The site on this target, a bacterial two-component response regulator, poses a problem of mixed chemistry. Its helices and strands present hydrophobic side chains close to arginines, acidic residues and exposed backbone. A binder has to cover the nonpolar surface while leaving the polar groups with partners or with water. Here a script makes mutations in a 122-residue nanobody, and each round is compared with the parent, the best design up to that point. Nothing is measured: all structures are predicted, and every binding outcome is inferred from them.

Target sequence: MLEVLVVDDEKDICWALQIGLKDEGVHITHVYRGEDAMRQVQGRRFDAAIIDVKLPGMSGIEVSHVIRRLVPRLPILMISGYHYEEDQPIVEGIRRGDFQGFISKPFELHHVTTLLKRAIREGV

Starting nanobody: QVQLVESGGGLVQAGGSLRLSCAASGRTLEDYLVGWFRQAPGKERDIVAAIQVLIGSTYYADSVKGRFTISRDNAKNTVYLQMNSLKPEDTAVYYCNATETFRRGGERSESWGQGTQVTVSS

This is the structural model for those sequences.
Amino acid sequence: MLEVLVVDDEKDICWALQIGLKDEGVHITHVYRGEDAMRQVQGRRFDAAIIDVKLPGMSGIEVSHVIRRLVPRLPILMISGYHYEEDQPIVEGIRRGDFQGFISKPFELHHVTTLLKRAIREGV
Amino acid sequence: QVQLVESGGGLVQAGGSLRLSCAASGRTLEDYLVGWFRQAPGKERDIVAAIQVLIGSTYYADSVKGRFTISRDNAKNTVYLQMNSLKPEDTAVYYCNATETFRRGGERSESWGQGTQVTVSS
Repeated sequence: MLEVLVVDDEKDICWALQIGLKDEGVHITHVYRGEDAMRQVQGRRFDAAIIDVKLPGMSGIEVSHVIRRLVPRLPILMISGYHYEEDQPIVEGIRRGDFQGFISKPFELHHVTTLLKRAIREGV
Repeated sequence: QVQLVESGGGLVQAGGSLRLSCAASGRTLEDYLVGWFRQAPGKERDIVAAIQVLIGSTYYADSVKGRFTISRDNAKNTVYLQMNSLKPEDTAVYYCNATETFRRGGERSESWGQGTQVTVSS
């Protein structure tokens, strides 16, 4: 059973991931804000995190930077919406190793499971 | 280590098209982010487009969105950049980059190609 933290303020996205990943042996802990995500990773262990780039308050990119420092080996995948216009945050985040992949909305659930399992198997 | 060889650059008139290739050897690109970058004289090297090869997720800089298409051919271990509706401001040396995305700790492994010149005349 894999424990995955999902950080996304869109309830429909979180619900879709909860349903779609349940059959893949994944248990989801869902939070809406980056501050709550940081609290979660300090309070218990996760096998991976999926973080939306656009969050209220802190950006998902900023959250990934902080979580990388708190949990250096936690695999992180970003979900990006229709606002993938700036080249540096997502591409540079991968090149720096802050996160291990990105998934564009709308997404196919098998792409999420493929990236998630690969990131957990290969590590950070 | 992955080794990258770019090809397909050249001289083309504005409005024309070119297709760049980034052929990889040594390792498959499956666990790589492959990007095309470009550098005009006196400017920084800027991202143009990128693809996460495992699932085919793509990214495009605003300046090329709708005109350029990045794609992969896994059988040939090659990534392409199709450049349409070329403009003089697209003139630059284009570089292919491959960065490992799934790796335990330590520094990121990164490889660059030699670059290929694209010149768009008005």

Numbering runs sequentially along each chain, without an antibody numbering scheme. Both chains have a Phe102. In the starting model, the nanobody's CDR1 carboxylates pair with target Arg118, CDR2 lies against target Phe102 and Leu115, and CDR3 reaches target Arg95 and Glu122.

## Round 1: position 102

Mutating CDR3 phenylalanine 102 to leucine is predicted to be damaging. The ring packs against target Gln100, Leu115, Arg118, Ala119 and Glu122, and leucine keeps all but Glu122. Binder Thr101 and Arg104 gain hydrogen bonds to the target backbone, but these apparently do not make up for the smaller side chain.

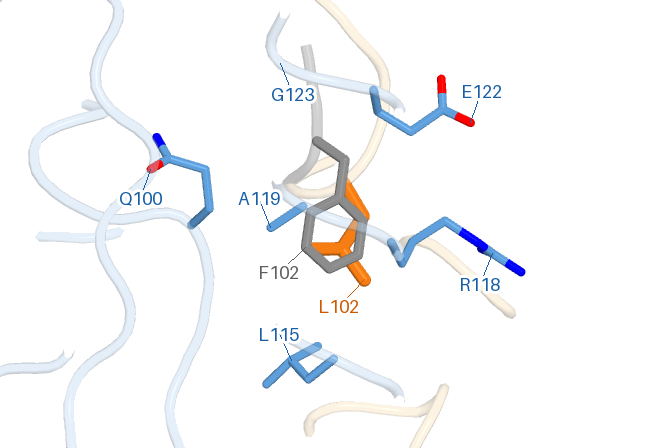
Phenylalanine 102 to leucine near target Leu115, Arg118 and Glu122, with the old side chain gray, the new one orange and target residues blue. Throughout, dashed lines are the polar contacts of just the one model drawn; the discussion ignores those that don't recur across predictions.

## Round 2: position 52

Changing CDR2 glutamine 52 to leucine is computed to be favorable. Glutamine hydrogen-bonds to the backbone of target Gln100 and Phe102, whereas leucine keeps only the packing on Leu115. Elsewhere, binder Ile47 meets target Gln88, and the backbone of binder Tyr60 bonds to target Asp87. A nonpolar side chain may suit this spot well enough to outweigh the lost bonds. This design becomes the parent.

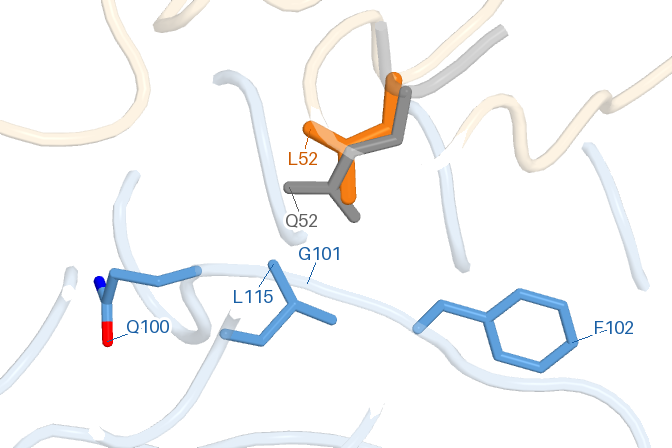
Glutamine 52 to leucine, with target Gln100, Gly101, Phe102 and Leu115.

## Round 3: position 108

With CDR3 arginine 108 mutated to leucine, the design ranks far lower. Arginine hydrogen-bonds to the backbone of target Arg95 and Arg96, while leucine can only rest against Arg95. Binder Phe37 and Tyr60 also lose contacts. The guanidinium group probably anchors the loop to carbonyls at the end of this target helix.

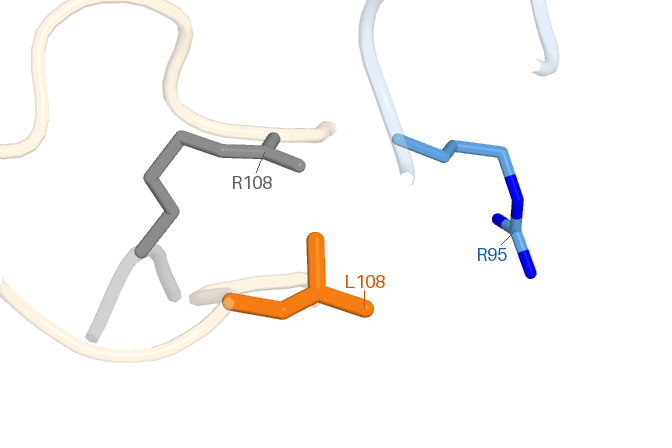
Arginine 108 to leucine beside target Arg95, with the old binder laid onto the new pose.

## Round 4: position 102

The mutation of CDR3 phenylalanine 102 to serine comes out behind in the prediction. Packing on target Gln100, Arg118, Ala119 and Glu122 gives way to faint contact with Glu122 and Gly123, although binder Tyr59 gains a hydrogen bond. As with leucine, the likely cost is surface left uncovered.

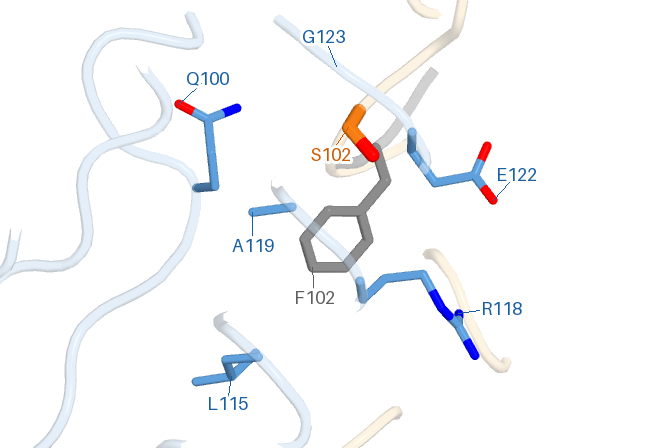
Phenylalanine 102 to serine, with target Gln100, Arg118, Ala119 and Glu122.

## Round 5: positions 54 and 55

Leucine 54 to threonine and isoleucine 55 to serine together make the nanobody much less likely to bind, by the model. In the parent, these CDR2 residues cover target His111, Thr114, Leu115 and Arg118. The variant cannot be placed reliably. Shorter, polar side chains plausibly give up that hydrophobic cover, though their separate effects are unknown.

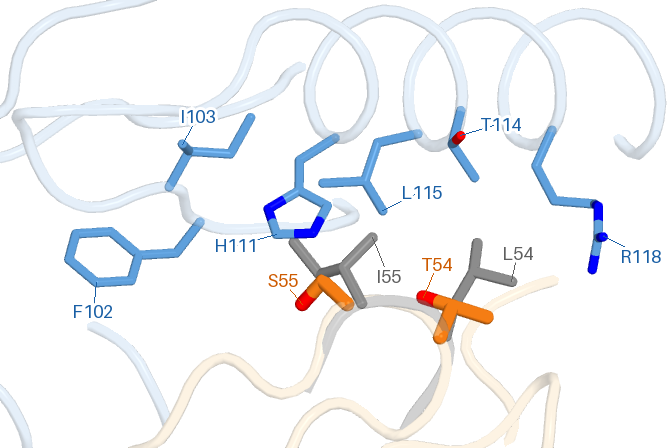
Leucine 54 to threonine and isoleucine 55 to serine, laid onto the parent's pose near target His111, Thr114, Leu115 and Arg118.

## Round 6: position 55

Mutating CDR2 isoleucine 55 to valine is computed to be unfavorable. Valine, one carbon smaller, still meets target His111, Thr114 and Leu115, so the local contacts do not explain the result. Farther off, binder Tyr60 and Arg108 lose hydrogen bonds to target Asp87 and Arg95, which may reflect a shift in seating.

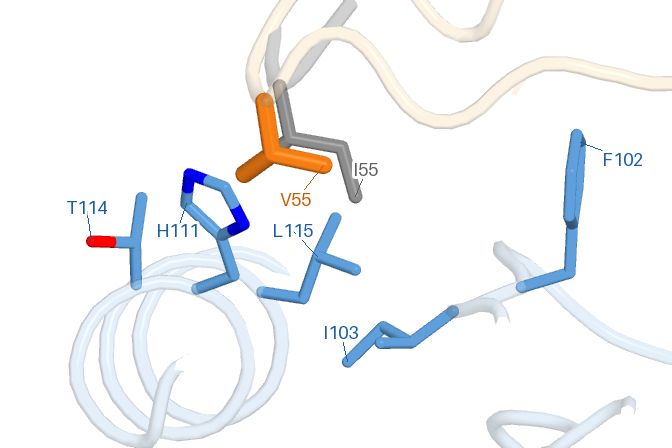
Isoleucine 55 to valine, with target His111, Thr114 and Leu115.

## Round 7: position 103

The change of CDR3 arginine 103 to tyrosine is predicted to be strongly damaging. Arginine packs on the target's terminal Val124, while tyrosine only grazes Glu122, Gly123 and Val124. Removing a positive charge near the acidic chain end may matter, but the contacts leave so large a drop unexplained.

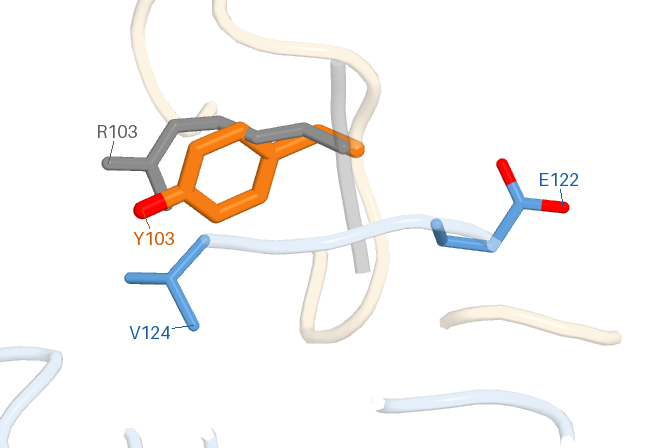
Arginine 103 to tyrosine, with target Glu122 and Val124.

## Round 8: position 105

A design with CDR3 glycine 105 changed to leucine ranks lower. Glycine brushes target Arg73, and leucine instead brushes Arg96 and Gly97. Neighboring binder Arg104 loses its salt bridge to target Glu122 and approaches the like charge of Arg73. Glycine may permit a loop shape that leucine disfavors.

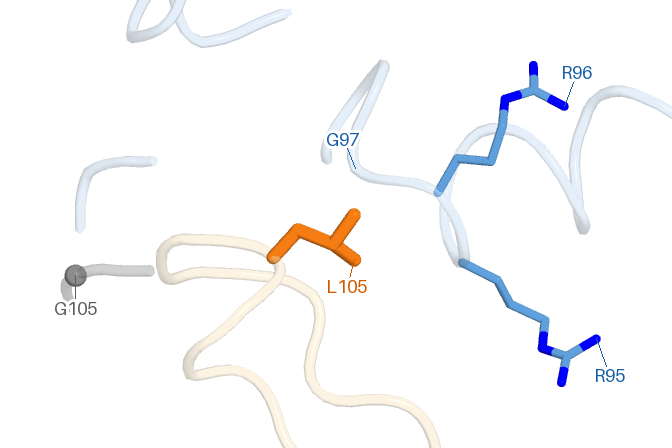
Glycine 105 to leucine near target Arg95, Arg96 and Gly97, with the old binder laid onto the new pose.

## Round 9: positions 102 and 108

Pairing phenylalanine 102 to asparagine with arginine 108 to histidine, both in CDR3, puts the design far behind in the prediction. Asparagine retains only target Glu122 from the ring's broad footprint. Histidine has no persistent contact, so the bonds to the backbone of target Arg95 and Arg96 disappear. Either loss could contribute.

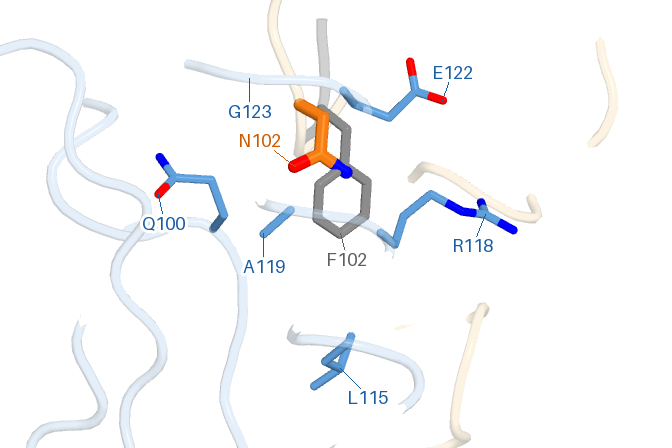
Phenylalanine 102 to asparagine, with target Gln100, Arg118, Ala119 and Glu122.

## Round 10: position 59

Mutating CDR2 tyrosine 59 to lysine is predicted to be advantageous. Tyrosine packs on target Asp87, Ile90, Val91 and Phe102. Lysine keeps most of this, adding a salt bridge to Asp87 and hydrogen bonds to target Ser80 and Ser104. Its hydrocarbon stem seems to suit the nonpolar surface while its amine reaches polar partners. Nearby, binder Leu52 and Ser57 now pack on target Phe102, and Ser57 gives up its bond to that residue's backbone. The lysine is carried forward.

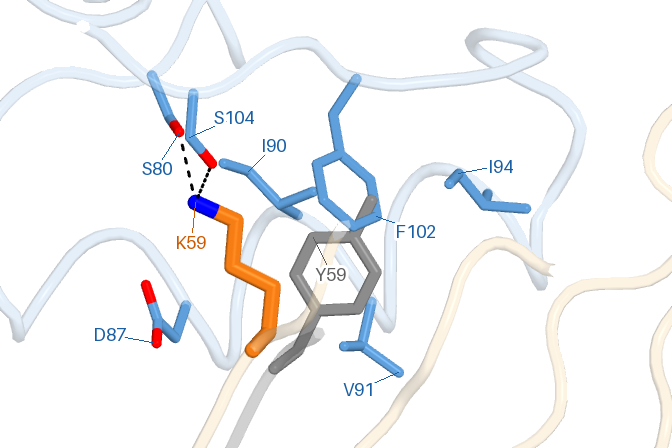
Tyrosine 59 to lysine, with target Ser80, Asp87, Ile90, Phe102 and Ser104.

## Round 11: position 50

Changing CDR2 alanine 50 to lysine is computed to be highly unfavorable. Alanine sits in light contact with target Val91, and the variant yields no dependable complex. A long side chain probably crowds this spot, with the added cost of burying a charge.

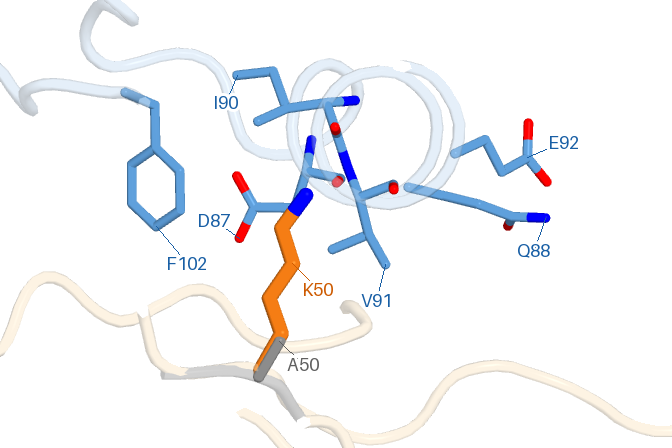
Alanine 50 to lysine, laid onto the parent's pose near target Asp87, Ile90 and Val91.

## Round 12: positions 52 and 108

The combination of CDR2 leucine 52 to valine and CDR3 arginine 108 to tyrosine ranks much lower. In the parent, leucine packs on target Gly101, Phe102 and Leu115, and arginine now bonds to the backbone of Ile94 and Arg95. The variant's placement is uncertain. Valine has less reach and tyrosine lacks the guanidinium, but this round cannot separate the two.

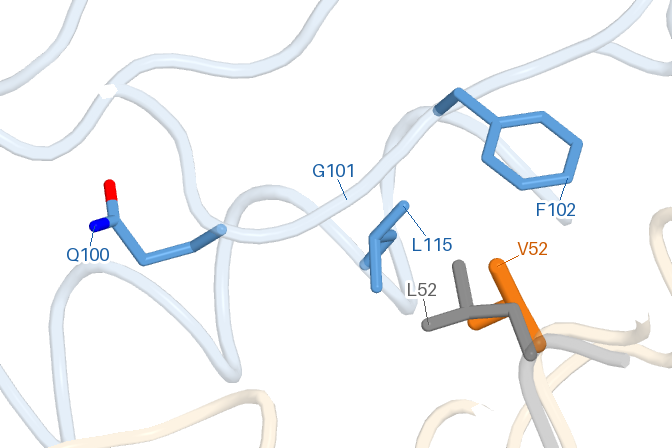
Leucine 52 to valine, with target Gly101, Phe102 and Leu115.

## Round 13: position 31

With CDR1 aspartate 31 mutated to arginine, the nanobody is far less likely to bind, by the model. Aspartate forms a salt bridge with target Arg118, though it also lies near the like charge of Glu122. No convincing bound arrangement emerges for the variant. Reversing the charge presumably turns attraction to Arg118 into repulsion.

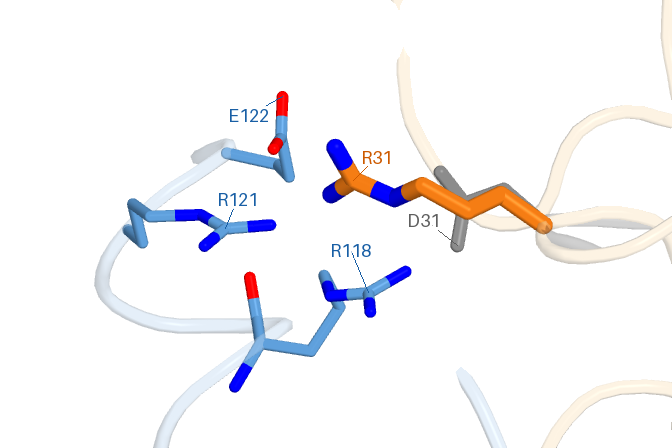
Aspartate 31 to arginine, laid onto the parent's pose near target Arg118, Arg121 and Glu122.

## Round 14: position 108

Mutating CDR3 arginine 108 to phenylalanine is predicted to be severely damaging. The ring cannot donate arginine's hydrogen bonds to the backbone of target Ile94 and Arg95, and the model finds no trustworthy placement. Together with the leucine result, this suggests that hydrophobic bulk cannot replace a long, charged donor here.

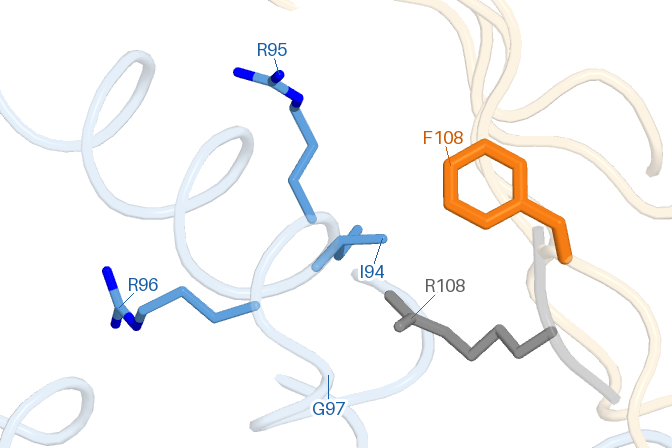
Arginine 108 to phenylalanine, laid onto the parent's pose near target Ile94, Arg95 and Arg96.

## Round 15: positions 57 and 99

CDR2 serine 57 to alanine and CDR3 threonine 99 to valine jointly come out ahead in the prediction. Alanine keeps serine's packing on target Phe102, while valine touches target Arg95 more lightly than threonine does. Binder Leu33 trades target Val91 for Phe102, Ile55 gains target Ile103, and Asn97 bonds to target Arg95. Shedding hydroxyls that have no target partner may ease burial, but neither mutation can be credited alone. Both enter the parent.

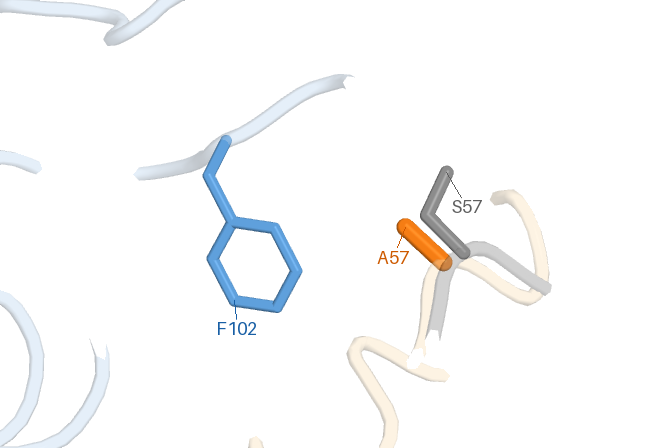
Serine 57 to alanine beside target Phe102.

## Round 16: position 55

The mutation of CDR2 isoleucine 55 to tyrosine ranks far below the parent. Isoleucine fits among target Ile103, His111, Thr114 and Leu115, and with tyrosine the complex is not modelled with confidence. Since valine also fares worse, this pocket appears sensitive to size in both directions.

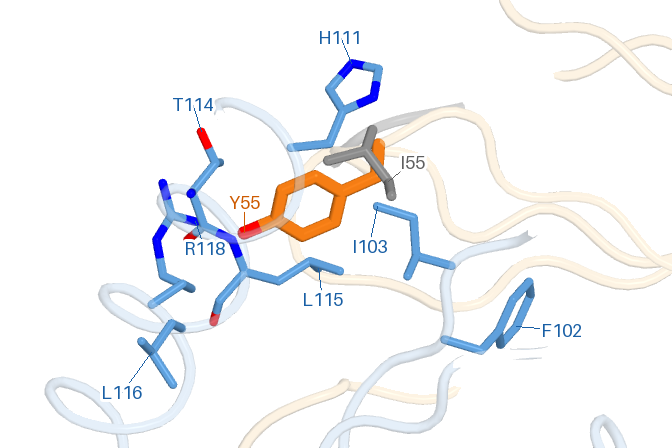
Isoleucine 55 to tyrosine, laid onto the parent's pose near target Ile103, His111, Thr114 and Leu115.

## Round 17: positions 54 and 104

Combining CDR2 leucine 54 to glutamate with CDR3 arginine 104 to histidine is computed to be unfavorable. Glutamate still packs on target Thr114 and replaces leucine's packing on Arg118 with a salt bridge. However, binder Glu30 loses its own bridge to Arg118, so the new pair may merely displace an existing one. Histidine also loosens arginine's contact with target Glu122, leaving the cause unresolved.

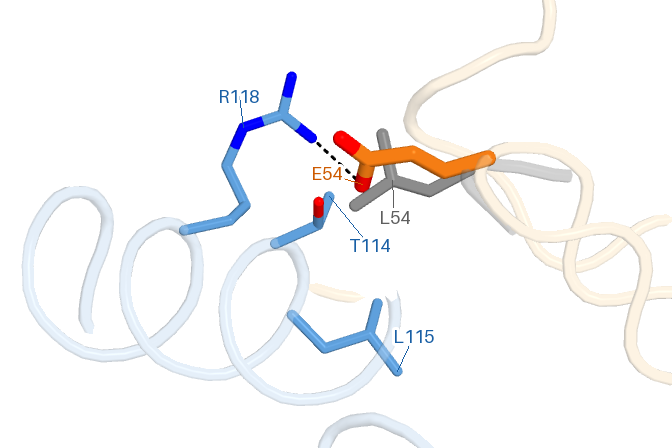
Leucine 54 to glutamate, with target Thr114, Leu115 and Arg118.

## Round 18: positions 50 and 57

Alanine 50 to phenylalanine and alanine 57 to leucine, both in CDR2, leave the design far behind in the prediction. Phenylalanine extends from target Val91 to Asp87, Ile90 and Phe102, and leucine extends from target Phe102 to Ile103 and Ser104. Yet binder Leu33, Ile47 and Leu52 lose their contacts with target Phe102, Gln88 and Gly101, respectively. The added bulk at either position may disturb the surrounding fit.

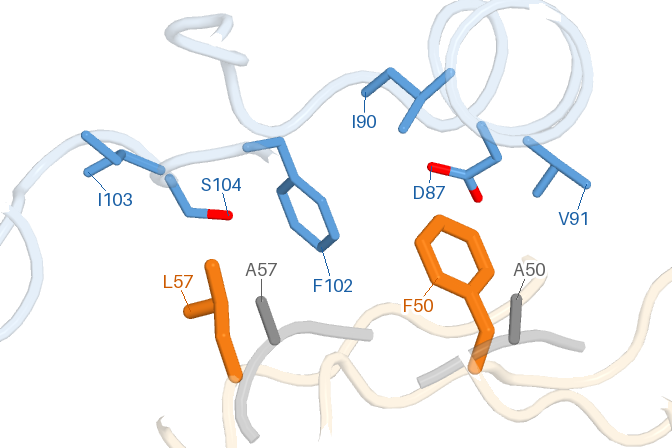
Alanine 50 to phenylalanine and alanine 57 to leucine, with target Ile90, Val91, Phe102, Ile103 and Ser104.

## What the target asks of a binder

The best design comes from round 15 and carries glutamine 52 to leucine, serine 57 to alanine, tyrosine 59 to lysine and threonine 99 to valine. It ranks far higher than the start, and its predicted interface is confident.

Final nanobody: QVQLVESGGGLVQAGGSLRLSCAASGRTLEDYLVGWFRQAPGKERDIVAAILVLIGATKYADSVKGRFTISRDNAKNTVYLQMNSLKPEDTAVYYCNAVETFRRGGERSESWGQGTQVTVSS

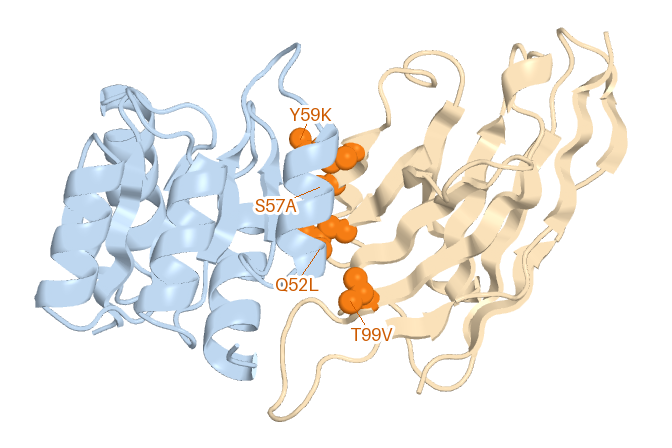
The final complex, with the target pale blue, the binder pale orange and side chains that differ from the start as orange spheres.

The predictions favor a closely fitted nonpolar center. Binder Leu52 and Ile55 cover the surface around target Phe102 and Leu115, Leu54 lies on target Thr114 and Arg118, and positions 50 and 57 stay small. The binder's Phe102 spreads its ring from target Gln100 to Glu122. Valine at 99 is supported only in combination with Ala57.

Around that center, the predictions favor charges with specific partners: binder Lys59 for target Asp87, Ser80 and Ser104, Arg108 for the backbone of target Ile94 and Arg95, and Asp31 for target Arg118. Binder Glu30 and Glu110 add salt bridges to target Arg118 and Arg95, though neither is mutated here. Keeping Arg103 and Gly105 in CDR3 is also preferred.

The changes to avoid, by the model, are a positive charge at 31, bulk at 50, resizing 55, shrinking 102 and replacing the arginine at 108. Extra contacts appear to help only when the surrounding fit survives.